A binder for this site on the TIGR04540 family protein from Clostridium has to solve two chemical problems at once. The surface is mostly helical, and its leucines, isoleucines and valine lie among glutamates, lysines and polar amides. Covering the greasy side chains is useful, but any polar group buried along with them needs a partner to replace the water it loses.

The target sequence: MNTYYKNQNDLGIALNFIIDNYWNNNITEKEMIEKINLIIQNNKEKILTKEGYLTVMVHKCGKKRLELISKILKEVT

The starting binder, a nanobody (VHH): DVQLQASGGGSVQAGGSLRLSCVASQNLFSFISMGWYRQVPGSQRERVALISVLGTKYAGSVEGRFTISRDNAKNSIYLQMNNLKPEDSAVYYCRARLLGDYWGQGTQVTVSS

Predicted complex (target, then binder):
């Protein structure tokens, strides 16, 4: 798994993949959080701007993924 | 099954220092965030300090006096409390956040004038 992504679209795809693996029982909640934390840590500049945050959340997320990612990001921001 | 064990409370005179510790049963990178809260009888728990991959945050009443830190090798977070005041007296709890909340047992801090 890459931990750095050049653009928000690729970042959003990576986050969706991790969430889908969690929902499919391929990884645990702990493993999902670890992977998301690693991506957040290495891509802060793409997440911390309002437009970066919204782009990641909109392009590849369904309603349930959006709710989950938003909950996680609110706890770190 | 997350377990948190807090320690380091005690009695100290105003102006003194204490260091609280909280040991988690899993590595800290598996939490969304961790933090310290405190509660005085009759009130709700209030957040004192928070730590995550994005950094630290503090309640205004403790900023500049308290420092949250972590040691990933020991699965531990700490709260260094300097220049303690009687109003800092409370039961202190550590909290870890996954999608749900996990709380340690409280540790009493008593600051006498």

Residues are numbered sequentially along each chain, without an antibody numbering scheme. The structures here were all predicted, and every verdict on binding comes from scoring those models, not from experiment. Each trial mutated the best nanobody so far, called the template, and was compared with it.

Trial 1 made N27R/L99M. The binder's N27, in CDR1, only grazed the target's E34, whereas L99, in CDR3, nestled against the target's Y22, E29, M32, L68 and I72, with backbone hydrogen bonds to E29 and K71. The pair was predicted to be strongly deleterious. No reliable bound structure emerged, so there were no new contacts to inspect. Flexible methionine may have filled that hydrophobic patch less well than branched leucine, but the arginine could also have been responsible.

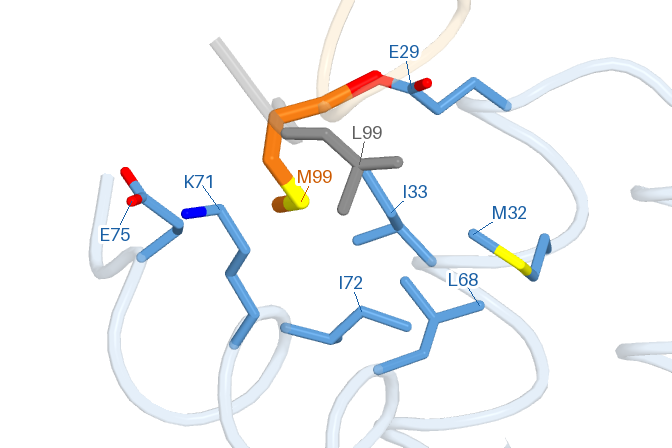
L99M near the target's E29, M32, L68 and I72, with the old side chain in gray, the new one in orange and target residues in blue. Dashes in these pictures mark polar contacts in a single prediction; some don't hold up in repeat predictions, and the text doesn't count them.

Trial 2 tried L50V/V53I in CDR2. L50 had marginal contact with the target's E75, while V53 lay against the target's N37 and I40 and hydrogen-bonded to K44 through its backbone. Predicted binding diminished sharply, and the complex could not be modelled with confidence. Isoleucine adds just one carbon to valine, so the fit there may be tight, unless shortening L50 did the damage.

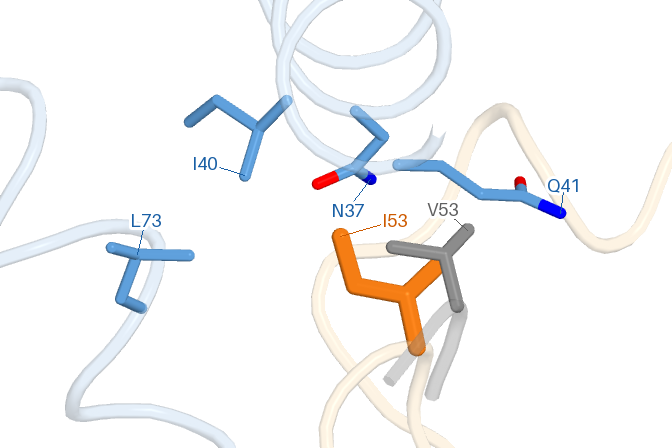
V53I beside the target's N37, I40 and Q41.

In trial 3, S52P/L98F replaced a CDR2 serine resting on the target's V76 and a CDR3 leucine resting on its E29. This was predicted to be highly deleterious, and the binder's placement became uncertain. Proline restricts the backbone and could have distorted CDR2, while phenylalanine would have brought more hydrophobic bulk next to a carboxylate.

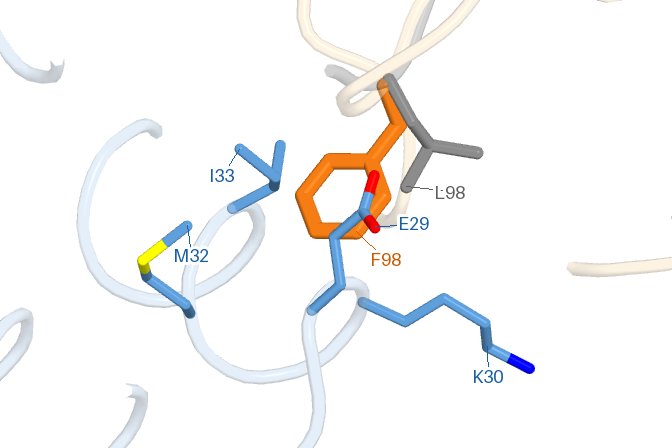
L98F, overlaid on the template's pose, near the target's E29, K30 and I33.

Trial 4 tested F31L alone, at a CDR1 position whose contact was a backbone hydrogen bond to the target's N37. The mutation was predicted to diminish binding greatly, leaving no trustworthy pose. The contacts do not explain this, since leucine can make the same backbone bond.

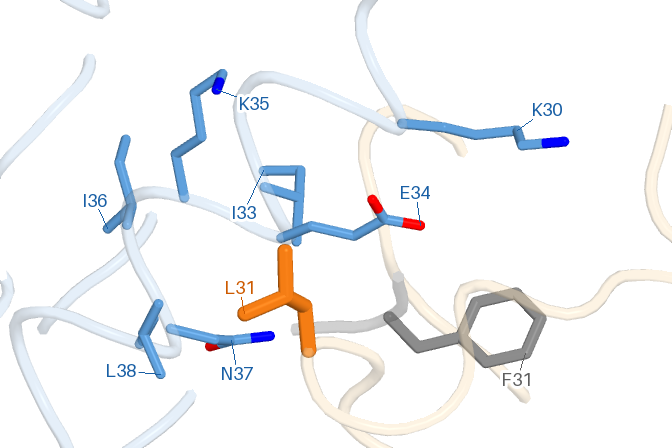
F31L, placed on the template's pose, with the target's I33, E34, N37 and L38.

Trial 5 turned to CDR3 with R97I. The arginine lay against the target's E75 and formed a salt bridge with it, but also sat near the like charge of the target's K71. A strongly deleterious effect was predicted, with no dependable model of the complex. Isoleucine removes both the attraction and the repulsion, and in this template the attraction may have mattered more.

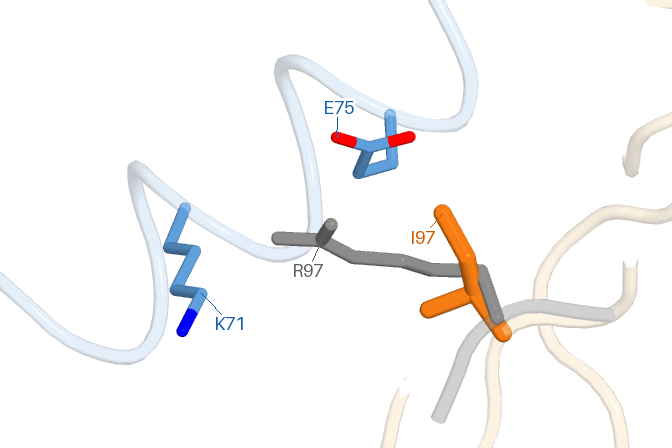
R97I, superimposed on the template's pose, beside the target's K71 and E75.

S30A/K57Y followed in trial 6. In CDR1, S30 touched the target's K30 and E34, and in CDR2, K57 lay against the target's T77 and hydrogen-bonded to its backbone. Together the mutations were predicted to diminish binding severely, and no convincing pose was found. Losing a hydroxyl among charged neighbours or losing the lysine's hydrogen bond could each have been costly.

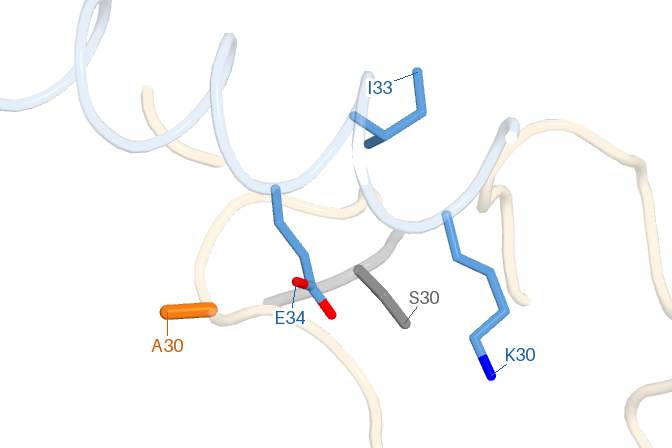
S30A, shown on the template's pose, near the target's K30, I33 and E34.

Trial 7 made the single mutation L98Q, at the CDR3 leucine that leaned on the target's E29. It was predicted to be beneficial, and the variant became the template. Glutamine packed against the target's I33 instead, and the binder's F29 picked up a contact with the target's Q41. A polar amide probably suits this partly charged surface better than leucine, while its methylenes can still cover some hydrophobic area.

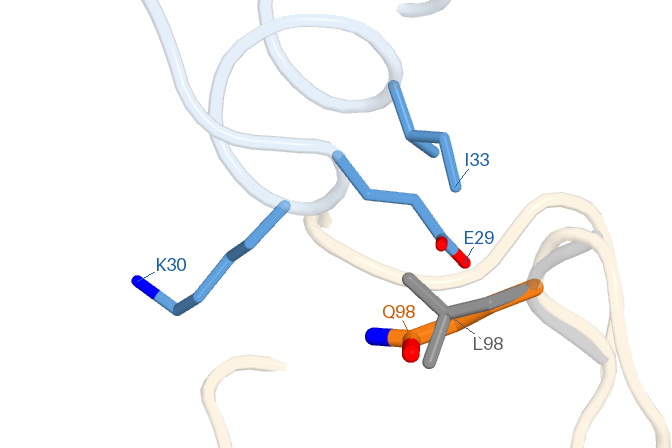
L98Q among the target's E29, K30 and I33.

Trial 8 combined F29M/F31L/L54Y. The binder's F29 covered the target's E34, N37, L38 and Q41, and both F29 and F31 made backbone hydrogen bonds to N37. In CDR2, L54 touched the target's I40, K44 and V76. The combination was predicted to boost binding, and all three mutations were carried forward.

Both bonds to N37 survived, though M29 packed only against N37 and L38. Y54 kept the leucine's contacts, extended to the target's I47 and T77, and added a backbone hydrogen bond to K44. The binder's K57 also gained a hydrogen bond to the target's backbone at E75. The broad tyrosine ring is an appealing explanation, but no variant isolated it. F31L, predicted to be so costly alone, was evidently acceptable in this setting.

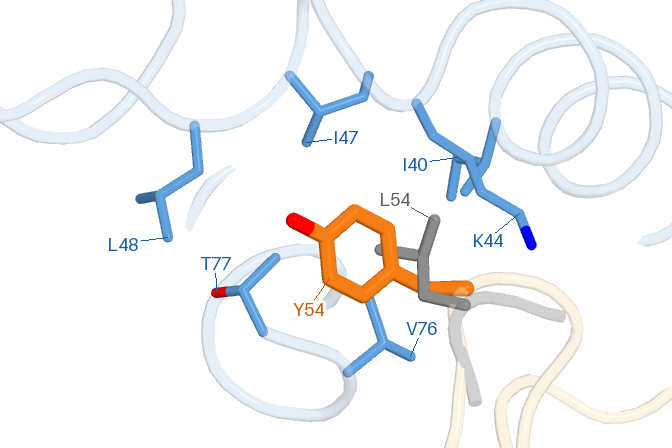
L54Y with the target's I40, K44, I47, V76 and T77.

Trial 9 introduced Q26W/Y54M/L99M. Q26, in CDR1, scarcely reached the target's K30. Y54 spanned the patch around the target's I40, I47 and V76, and L99 occupied the one around its Y22, M32 and L68. The set was predicted to be very deleterious and gave no reliable complex. Swapping two well-packed side chains for methionine may have loosened both patches, though the bulky tryptophan cannot be excused.

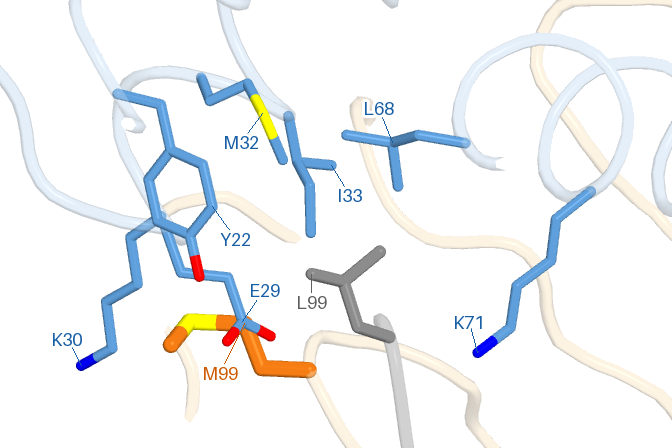
L99M, overlaid on the template's pose, near the target's Y22, E29, M32 and L68.

Trial 10 changed a residue in each CDR with S30M/L50K/R95Y. S30 sat against the target's K30 and E34, L50 brushed its E75, and R95 formed a salt bridge with that same glutamate. Predicted binding fell steeply, with no credible pose. Methionine may have been too large for the serine's place, and the new lysine may not have made up for the lost arginine.

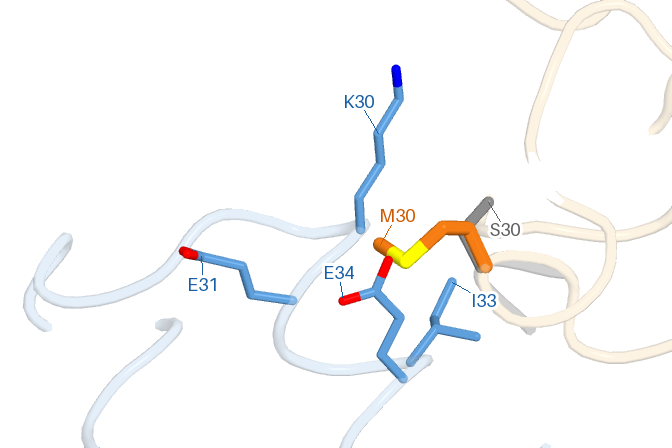
S30M, placed on the template's pose, beside the target's K30, I33 and E34.

Trial 11 revisited R97I on the updated template, where the arginine still paired with the target's E75 and lay near its K71. This time the mutation was predicted to be neutral, and it was not kept. Isoleucine packed on E75 without the salt bridge or the repulsion. The binder's S33 traded its packing and hydrogen bond with E75 for a bond to that residue's backbone. Its I32 and S52 gained contacts with the target's V76, while V53 lost touch with the target's Q41. Given trial 5, the salt bridge may have become dispensable once other parts of the interface had improved.

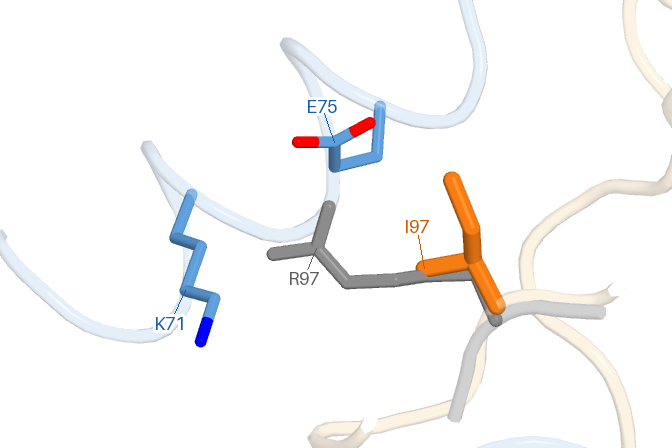
R97I next to the target's K71 and E75.

Trial 12 placed two arginines in CDR2 with Y54R/K57R. Y54 covered the target's I40, K44, I47, V76 and T77, and K57 hydrogen-bonded to the target's backbone at E75 and T77. The prediction was a large loss of binding, and the pose was left unresolved. Arginine at 54 would put a positive charge on a largely hydrophobic patch beside K44, a plausible penalty, although K57R may have contributed.

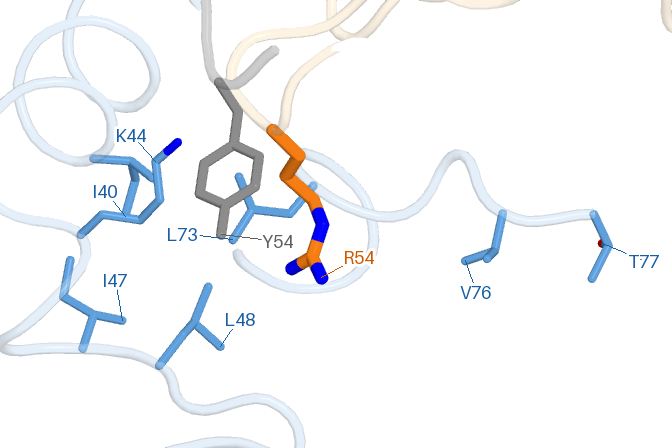
Y54R near the target's I40, K44, I47 and V76.

Trial 13 rewrote three consecutive CDR2 residues with S52G/V53L/Y54W. S52 touched the target's V76, V53 touched its N37, I40 and Q41, and Y54 lay across the neighbouring patch. These mutations were predicted to be strongly deleterious, and no confident structure resulted. Glycine may have loosened the loop just as two larger side chains demanded more room.

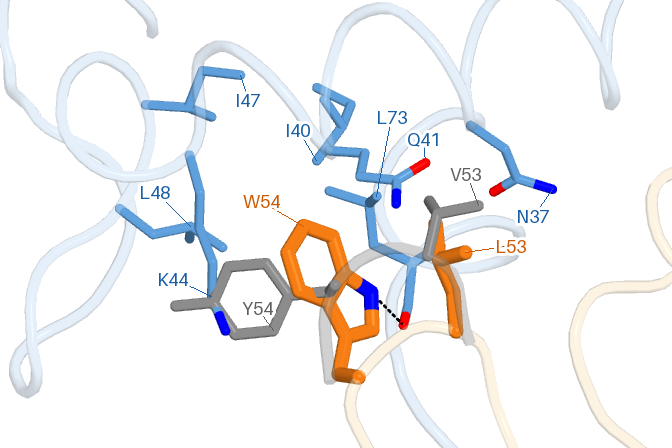
V53L and Y54W with the target's N37, I40, Q41, K44 and I47.

Trial 14 made V53S alone, replacing the valine that packed on the target's N37, I40 and Q41. It was predicted to diminish binding drastically, again without a dependable pose. Serine probably left I40 poorly covered. Since the isoleucine and leucine variants also fared badly, albeit alongside other mutations, this spot may need both valine's hydrophobicity and its compact shape.

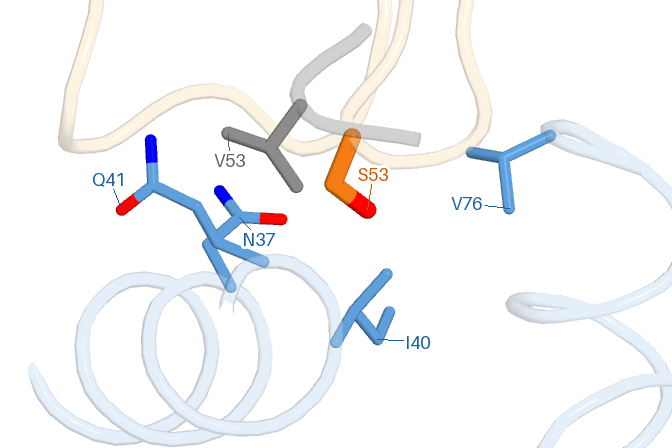
V53S, superimposed on the template's pose, near the target's N37, I40 and Q41.

Trial 15 paired I32L/Q98S. In CDR1, I32 packed against the target's I33, I72 and E75, and in CDR3, Q98 also touched I33. A beneficial effect was predicted, and this variant took over as the template. L32 kept the isoleucine's contacts and reached the target's V76, while S98 hydrogen-bonded to the target's E29. The binder's S52 gained a bond to the target's backbone at V76. In exchange, the binder's S33 stopped packing on E75, K57 lost its bond to E75, and V53 no longer touched the target's Q41. Leucine's different branching and a hydroxyl partner for the glutamate could both have helped, but their effects were not separated.

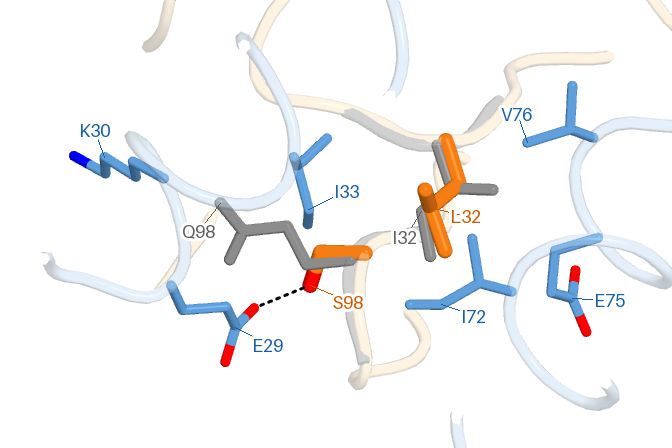
I32L and Q98S with the target's E29, I33, I72, E75 and V76.

Trial 16 made M29F/Y54D. The binder's M29 packed on the target's N37 and L38, with a backbone bond to N37, and Y54 by now covered the target's I40, K44, I47, L48, V76 and T77. The pair was predicted to diminish binding greatly. D54 formed a salt bridge with K44 but lost the tyrosine's packing, and F29 touched E34 and L38 while losing N37. The binder's Q26 gained contact with the target's K30, and L99 lost its backbone bond to the target's E29. Phenylalanine had served at 29 in earlier templates, so the likelier problem was trading broad hydrophobic cover for an ion pair.

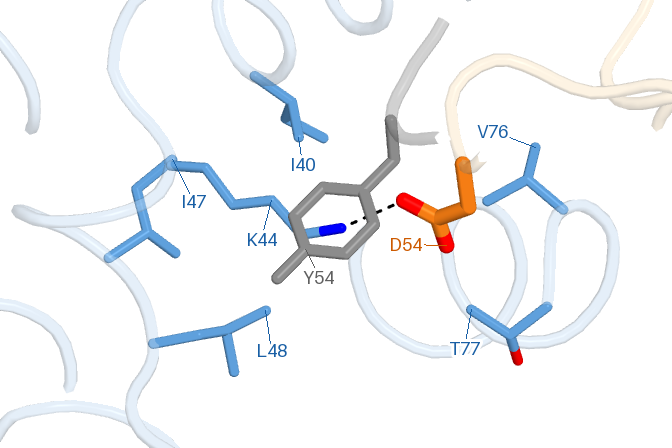
Y54D beside the target's I40, K44, I47, L48 and V76.

Trial 17 tested L32W/K57H. The binder's L32 sat among the target's I33, I72, E75 and V76, and K57 hydrogen-bonded to the target's backbone at T77. The outcome was predicted to be heavily deleterious, with no reliable placement of the binder. Tryptophan may have overfilled a space suited to leucine or isoleucine, and histidine may have been too short to reach T77.

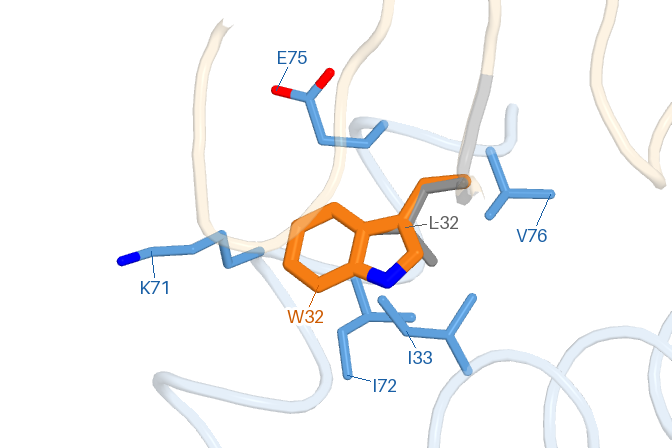
L32W, overlaid on the template's pose, near the target's I33, I72, E75 and V76.

The best design overall came from trial 15 and carried F29M/F31L/I32L/L54Y/L98S relative to the start. Its interface was modelled with confidence, and it was predicted to bind far better than the starting nanobody.

Its sequence: DVQLQASGGGSVQAGGSLRLSCVASQNLMSLLSMGWYRQVPGSQRERVALISVYGTKYAGSVEGRFTISRDNAKNSIYLQMNNLKPEDSAVYYCRARSLGDYWGQGTQVTVSS

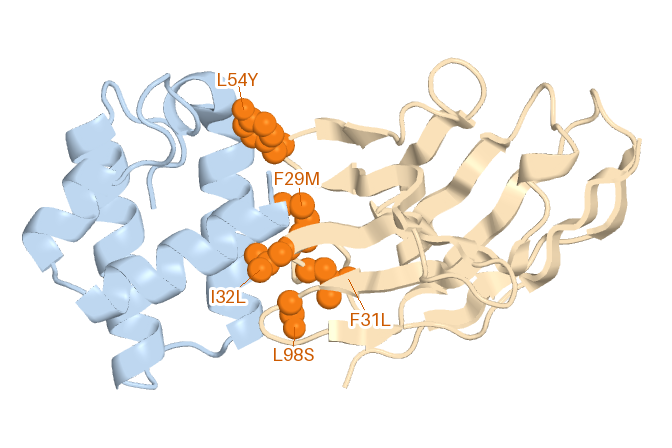
The whole final complex, with the target in pale blue, the binder in pale orange and the side chains that differ from the start as orange spheres.

For this target, the predictions favor well-fitted hydrophobic side chains at four binder positions: leucine at 32 against the target's I33, I72 and V76; valine at 53 against I40; tyrosine at 54 across the patch from I40 to V76; and leucine at 99 against Y22, M32 and L68. Only position 53 among these was mutated alone, so the other preferences are less certain. Methionine at 29 and leucine at 31 fit as part of a combination, with their backbones bonded to the target's N37.

Around that core, the models favor a polar residue at binder position 98, such as a serine bonded to the target's E29, along with serines at 30 and 52 and a lysine at 57 that reaches the target's backbone. Arginine at 97 pairs with the target's E75, though its predicted value depended on the template. The changes to avoid, on this evidence, are a charge at 54, serine or a larger side chain at 53, methionine at 99, and much more bulk at 30 or 32.